Interviewer: The target is UPF0367 protein SynRCC307_0258 from Synechococcales: MFVVELSLKLSPMPISVQRKSLEAAQGLYGEIRQAMESGHPQLMDLRCEKSEEKQICLRSSEIVSVQLYEKSAMGAGSKRPGFSTGG

The starting nanobody, numbered sequentially along its chain, is: QVQLVETGGGLVQPGGSLRLSCAASGFLFEYADLGWARQVPGKGLEWVSRINNDGKTYYQDSVKGRFTISRDNAKSTVYLQMNSLKPEDTAVYYCAKKSYAYGSTFDLWGQGTQVTVSS

A model of the two together, with the target as the first chain:
Amino acid sequence: MFVVELSLKLSPMPISVQRKSLEAAQGLYGEIRQAMESGHPQLMDLRCEKSEEKQICLRSSEIVSVQLYEKSAMGAGSKRPGFSTGG
Amino acid sequence: QVQLVETGGGLVQPGGSLRLSCAASGFLFEYADLGWARQVPGKGLEWVSRINNDGKTYYQDSVKGRFTISRDNAKSTVYLQMNSLKPEDTAVYYCAKKSYAYGSTFDLWGQGTQVTVSS
């Protein structure tokens, strides 16, 4: 799973959505970068492939940064070291 | 503003070749999947070929071995080389860009270029 994570103006909590493939995550990353630069679309609706019920609507002008990173096999829901310290 | 402009269509005899070009602007080309679809008279819109942002390519079975999709990220251009053309390849060919926010779908289209294959 790949995470596309956004930080927002005046919000300490980032938001994120996930994609199953790097291709899809890179595509979304590029769209968010373009929206940050151009201001269009003014409102963005984002969906998450991991959590299909998750819906995010945000203003393009409120995005401060976008990151793309791979969620390791030891990511959320994994019992492997890295997210769990032997618990 | 996002634009896709197709060129290179025309009239060609069966067995001939054409090269379509799609010049893109208004988005970060290297991050997008691009593709070609065609509108065959009486059949609606059908998929032809796609090239991912990582360079991987895909083809409809009926065009494999005859058509080659490629991209030039420096020129923001995607190409479709069409060889061994047949009358059933007659269509309006559209360049398309994939969008990722809602899910993966090709939702931005050019104006199209006519390809006519007839003797």

Designer: All structures and binding effects here are computed predictions, not experimental measurements.

Interviewer: What does the binder change G103→D do?

Designer: G103, in CDR3, has no lasting contact with the target. Predicted binding is essentially unchanged, so the starting design remains the reference. Aspartate finds no partner either, though neighbouring Y102 gains a backbone hydrogen bond with target D45.

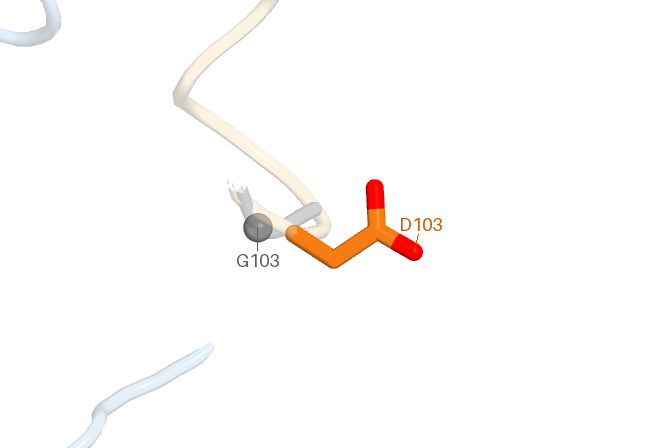
G103→D, with the old side chain gray and the new one orange; target residues, blue in close-ups, are too distant to appear here. Here and below, any dashes link polar atoms that lie close in one sampled model; the text goes by what most predictions agree on, which may be fewer bonds.

Interviewer: What about N53→S with Y102→E?

Designer: N53 in CDR2 rests against target E23 and hydrogen-bonds to its backbone, while Y102 lies against target D45. The mutant comes out behind in the prediction and is dropped. It has no reliable modelled placement, so repulsion between the glutamate and target D45 is only a guess.

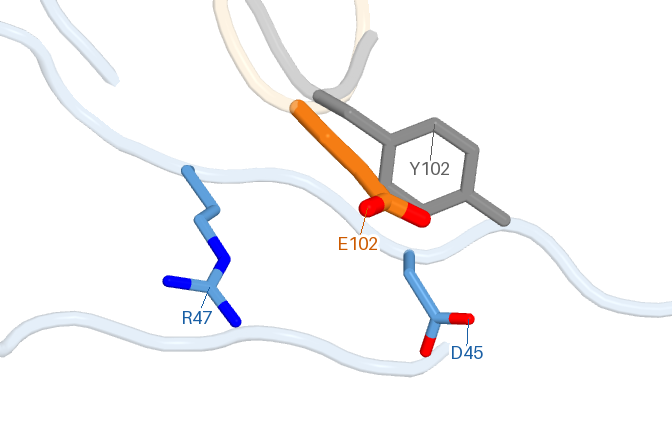
Y102→E beside target D45 and R47.

Interviewer: And D33→S?

Designer: D33 in CDR1 presses against target E23, bringing two negative charges together. The change is predicted to stabilize the complex, and this mutant becomes the reference. Serine hydrogen-bonds to E23, which binder Y100 now also leans on. The likely gain is that a polar partner replaces a repelling one.

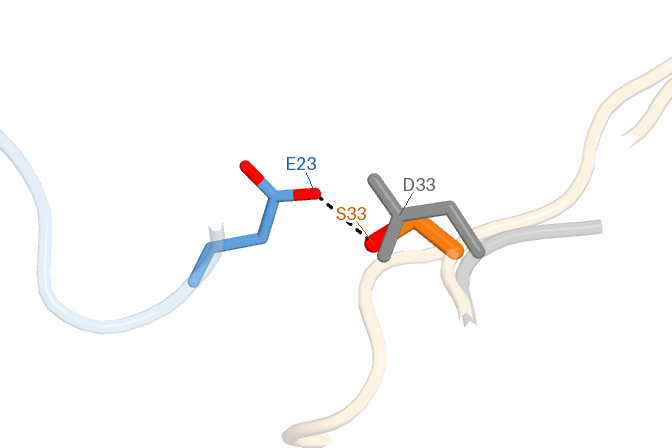
D33→S beside target E23.

Interviewer: How do L28→I and Y31→D fare together?

Designer: Both are in CDR1. Binder L28 touches target G30, R33 and Q34, while Y31 covers target Y29 and G30 and hydrogen-bonds to R33. Predicted binding is sharply reduced, so the reference stays. The mutant's placement is uncertain, but losing the ring and moving the leucine's branch may spoil the fit against the helix.

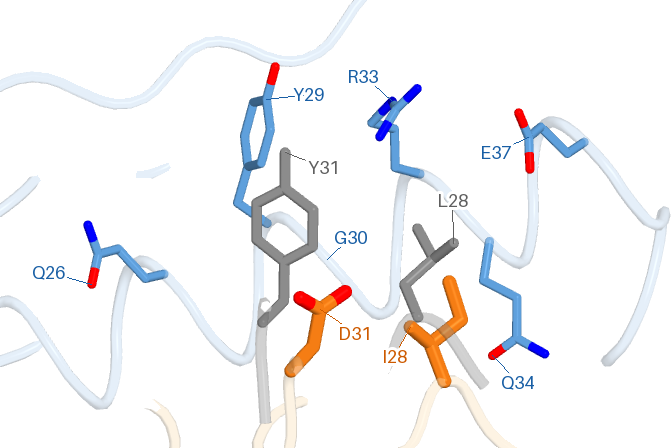
Y31→D and L28→I with target Q26, Y29, G30, R33, Q34 and E37.

Interviewer: What happens with F27→Y and L34→M?

Designer: In CDR1, F27 grazes target Q34, and L34 has no persistent target contact. The mutant is superior by the score, and both changes carry forward. Y27 still only brushes Q34 and M34 gains no partner, so the contacts neither explain the gain nor assign it to one change.

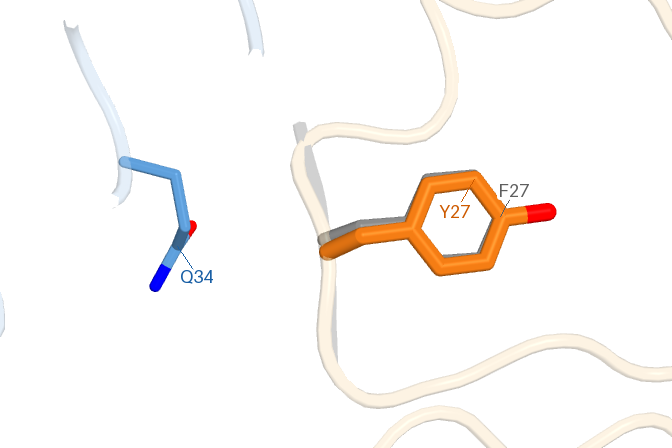
F27→Y near target Q34.

Interviewer: And N53→H with Y100→I?

Designer: N53 holds the backbone of target E23. Y100 in CDR3 lies across target E23, A24, G27, L28 and E31, hydrogen-bonding to E23 through its side chain and to R19 and E31 through its backbone. The pair is expected to hurt badly and is discarded. No dependable arrangement emerges, but isoleucine lacks both the ring and the hydroxyl, which may contribute.

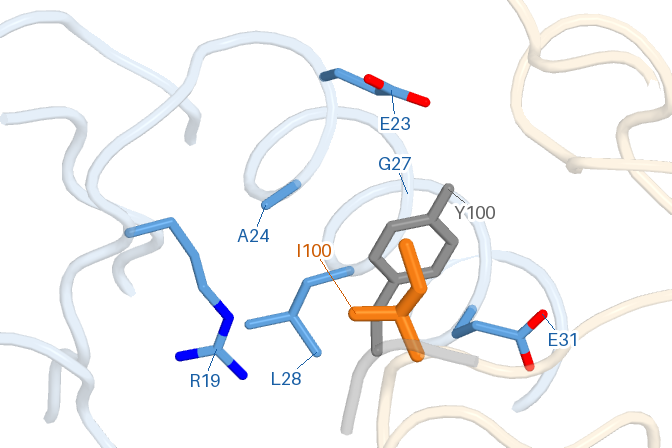
Y100→I among target R19, E23, A24, G27, L28 and E31.

Interviewer: What about L28→H with N53→M?

Designer: Binder L28 now rests on target G30 and R33, and N53 still bonds to target E23. This mutant falls far behind in the prediction and is set aside. H28 touches target R33 and Q34 and hydrogen-bonds to E37, while M53 touches target E23 and Q26 without the backbone bond. Binder Y31 loses its bond to target R33, N52 loses contact with target E23, and Y102 switches its hydrogen bond from target R47 to D45. The new contacts apparently cannot repay those losses.

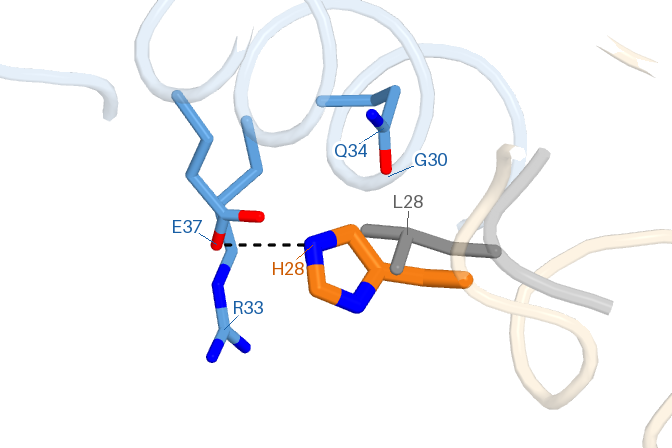
L28→H with target G30, R33, Q34 and E37.

Interviewer: And L28→T with Y100→K?

Designer: The leucine meets target G30 and R33, and the tyrosine spans the helix from target E23 to E31. The changes are predicted to destabilize the complex greatly, so neither is kept. Without a trustworthy structure, I can only infer that lost hydrophobic packing outweighs any attraction between lysine and the target's glutamates.

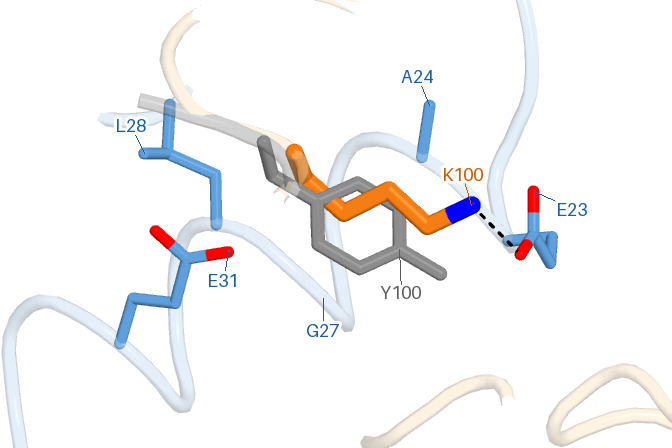
Y100→K among target E23, A24, G27, L28 and E31.

Interviewer: What comes of N52→T with Y100→W?

Designer: N52 in CDR2 touches target E23, which Y100 also hydrogen-bonds to. The mutant is far inferior by the score, leaving the reference in place. Its contacts are unresolved. Tryptophan is bulkier and has no hydroxyl, so an aromatic ring alone may not suffice, though the threonine could share the blame.

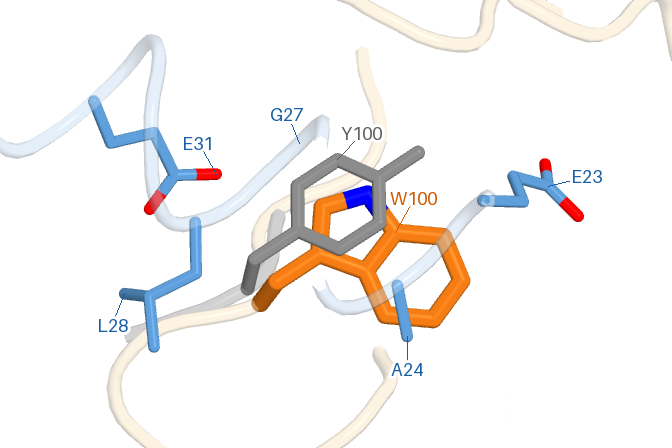
Y100→W among target E23, A24, G27, L28 and E31.

Interviewer: How about Y31→F with A101→N?

Designer: Y31 hydrogen-bonds to target R33, and the backbone of A101 in CDR3 bonds to target R19, E31 and R47. Predicted binding is reduced, and the pair is dropped. F31 keeps the packing against target Y29 and G30 but loses the R33 bond, while N101 loses the R19 bond. Either loss could matter.

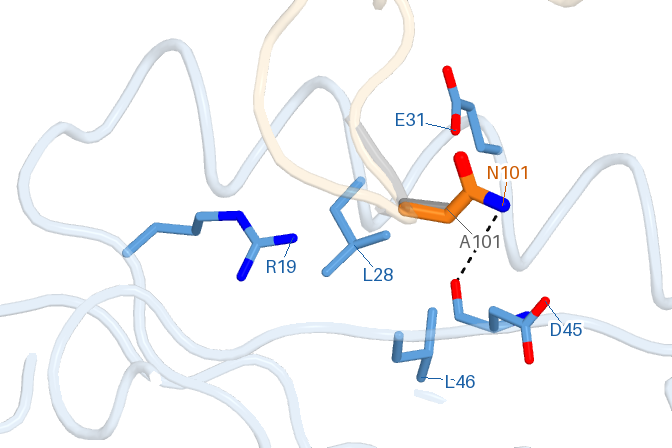
A101→N with target R19, L28, E31, D45 and L46.

Interviewer: And S99→T with Y100→T?

Designer: S99 in CDR3 skims target E31, beside Y100's broad contact with the helix. The pair is expected to hurt severely and is not kept. T99 still only skims E31. T100 keeps the backbone bonds and hydrogen-bonds to target L28 and E31, but its packing shrinks to L28 and the E23 bond disappears. Binder Y102 also loses its bond to target R47. Small polar contacts seem a poor substitute for the ring.

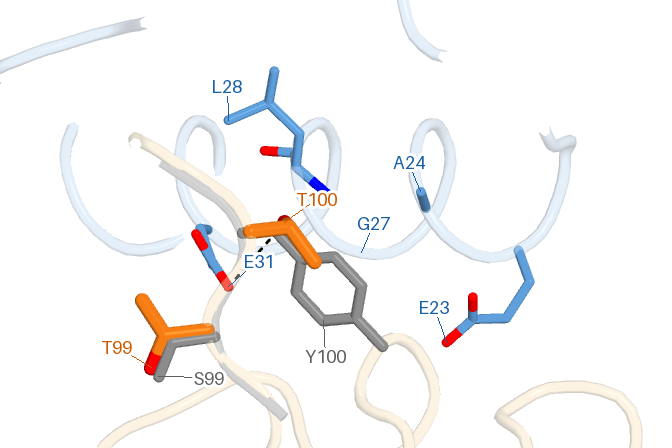
Y100→T and S99→T with target E23, A24, G27, L28 and E31.

Interviewer: What does Y58→F do?

Designer: Y58 in CDR2 makes no sustained target contact. The prediction is about level, so the reference stands. Phenylalanine makes none either, suggesting the hydroxyl matters little here.

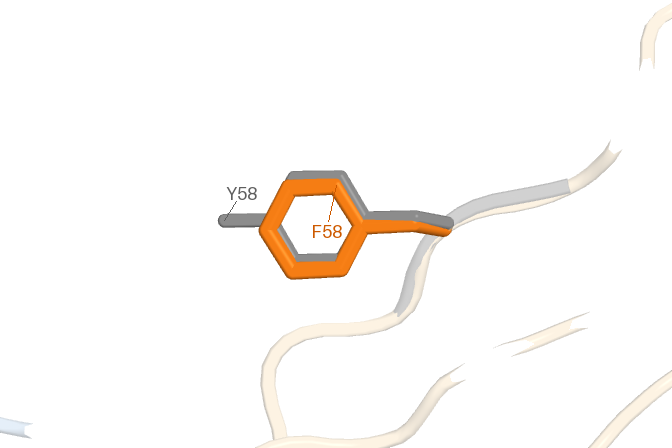
Y58→F, with no target residue near enough to draw.

Interviewer: And L28→Q with K97→R?

Designer: Binder L28 sits against target G30 and R33, and K97 in CDR3 forms a salt bridge with target E31. Predicted binding drops steeply, and both changes are discarded. The mutant cannot be placed reliably. Glutamine's polarity or arginine's bulkier tip could be responsible.

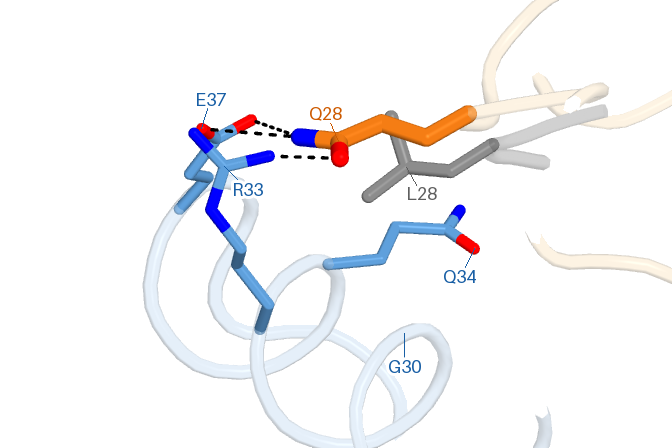
L28→Q with target G30, R33, Q34 and E37.

Interviewer: What about N52→Q with Y102→L?

Designer: N52 touches target E23, while Y102 lies against target D45 and R47 and hydrogen-bonds to R47. The mutant comes out ahead in the prediction and becomes the reference. Q52 still touches E23, and L102 keeps only the D45 contact. These contacts do not explain the gain, and neither change can be credited alone.

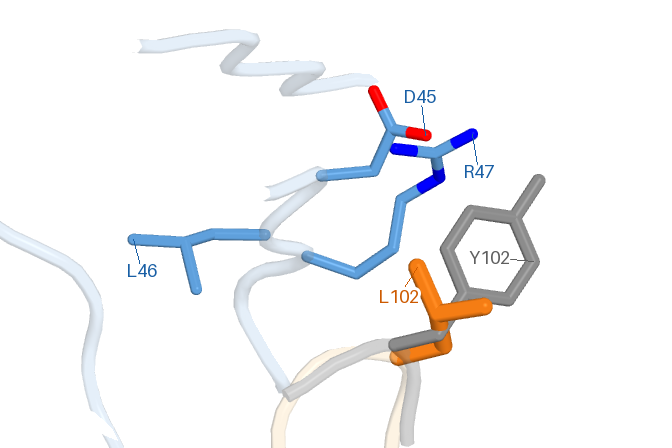
Y102→L beside target D45, L46 and R47.

Interviewer: How does L102→D compare?

Designer: L102 rests against target D45. The change is predicted to destabilize the complex, so leucine stays. Aspartate forms a salt bridge with target R47 but gives up the D45 contact. Lost packing, or a negative charge near D45, probably costs more than the bridge returns.

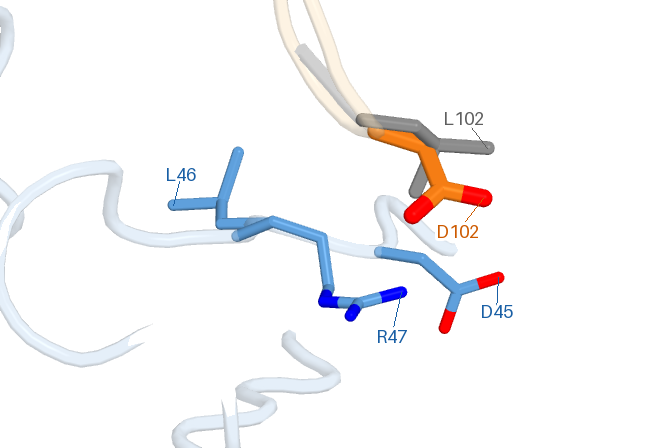
L102→D beside target D45, L46 and R47.

Interviewer: And L102→Y with G103→D?

Designer: L102 contacts target D45, and G103 just reaches target R19. The mutant is inferior by the score, so the reference holds. Y102 touches and hydrogen-bonds to target R47 instead of meeting D45, and D103 has no steady partner. Since G103→D is neutral in the starting design, the tyrosine is the likelier cause, though the background differs.

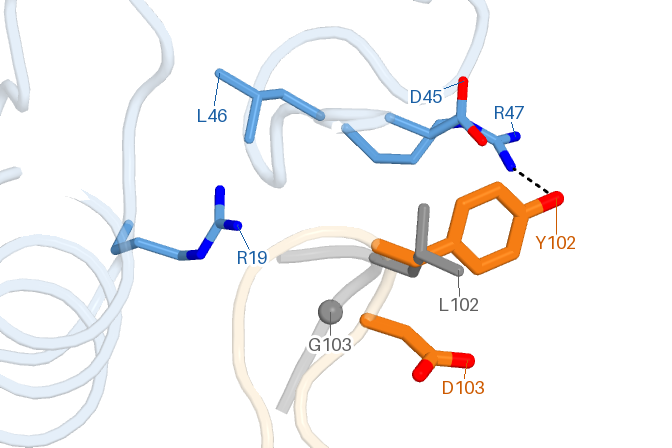
L102→Y and G103→D with target R19, D45, L46 and R47.

Interviewer: Which design is best overall?

Designer: The one carrying F27→Y, D33→S, L34→M, N52→Q and Y102→L. It is far ahead of the start in the prediction, with a moderately confident interface: QVQLVETGGGLVQPGGSLRLSCAASGYLFEYASMGWARQVPGKGLEWVSRIQNDGKTYYQDSVKGRFTISRDNAKSTVYLQMNSLKPEDTAVYYCAKKSYALGSTFDLWGQGTQVTVSS

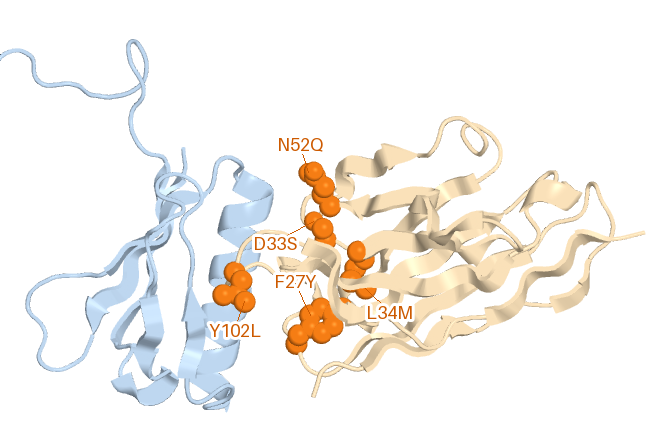
The final complex, with the target pale blue, the binder pale orange and the changed side chains as orange spheres.

Interviewer: What does this target want from a binder?

Designer: The predictions favor Y100 lying across the target helix, with the backbone of binder residues 100 and 101 bonding to target R19, E31 and R47. Binder K97 and K98 pair with target E31 and E23, and neutral polar S33, Q52 and N53 surround E23. Further along the helix, binder L28 supplies hydrophobic packing, and Y31 adds a ring and a hydrogen bond to target R33. At binder position 102, leucine against target D45 is favored.

They argue against acidic side chains at binder positions 33 and 102, and against trading packing for extra polar bonds. Every mutant replacing binder L28, Y31, N53 or Y100 falls behind, so those residues look worth keeping, although each of those mutants carries two changes.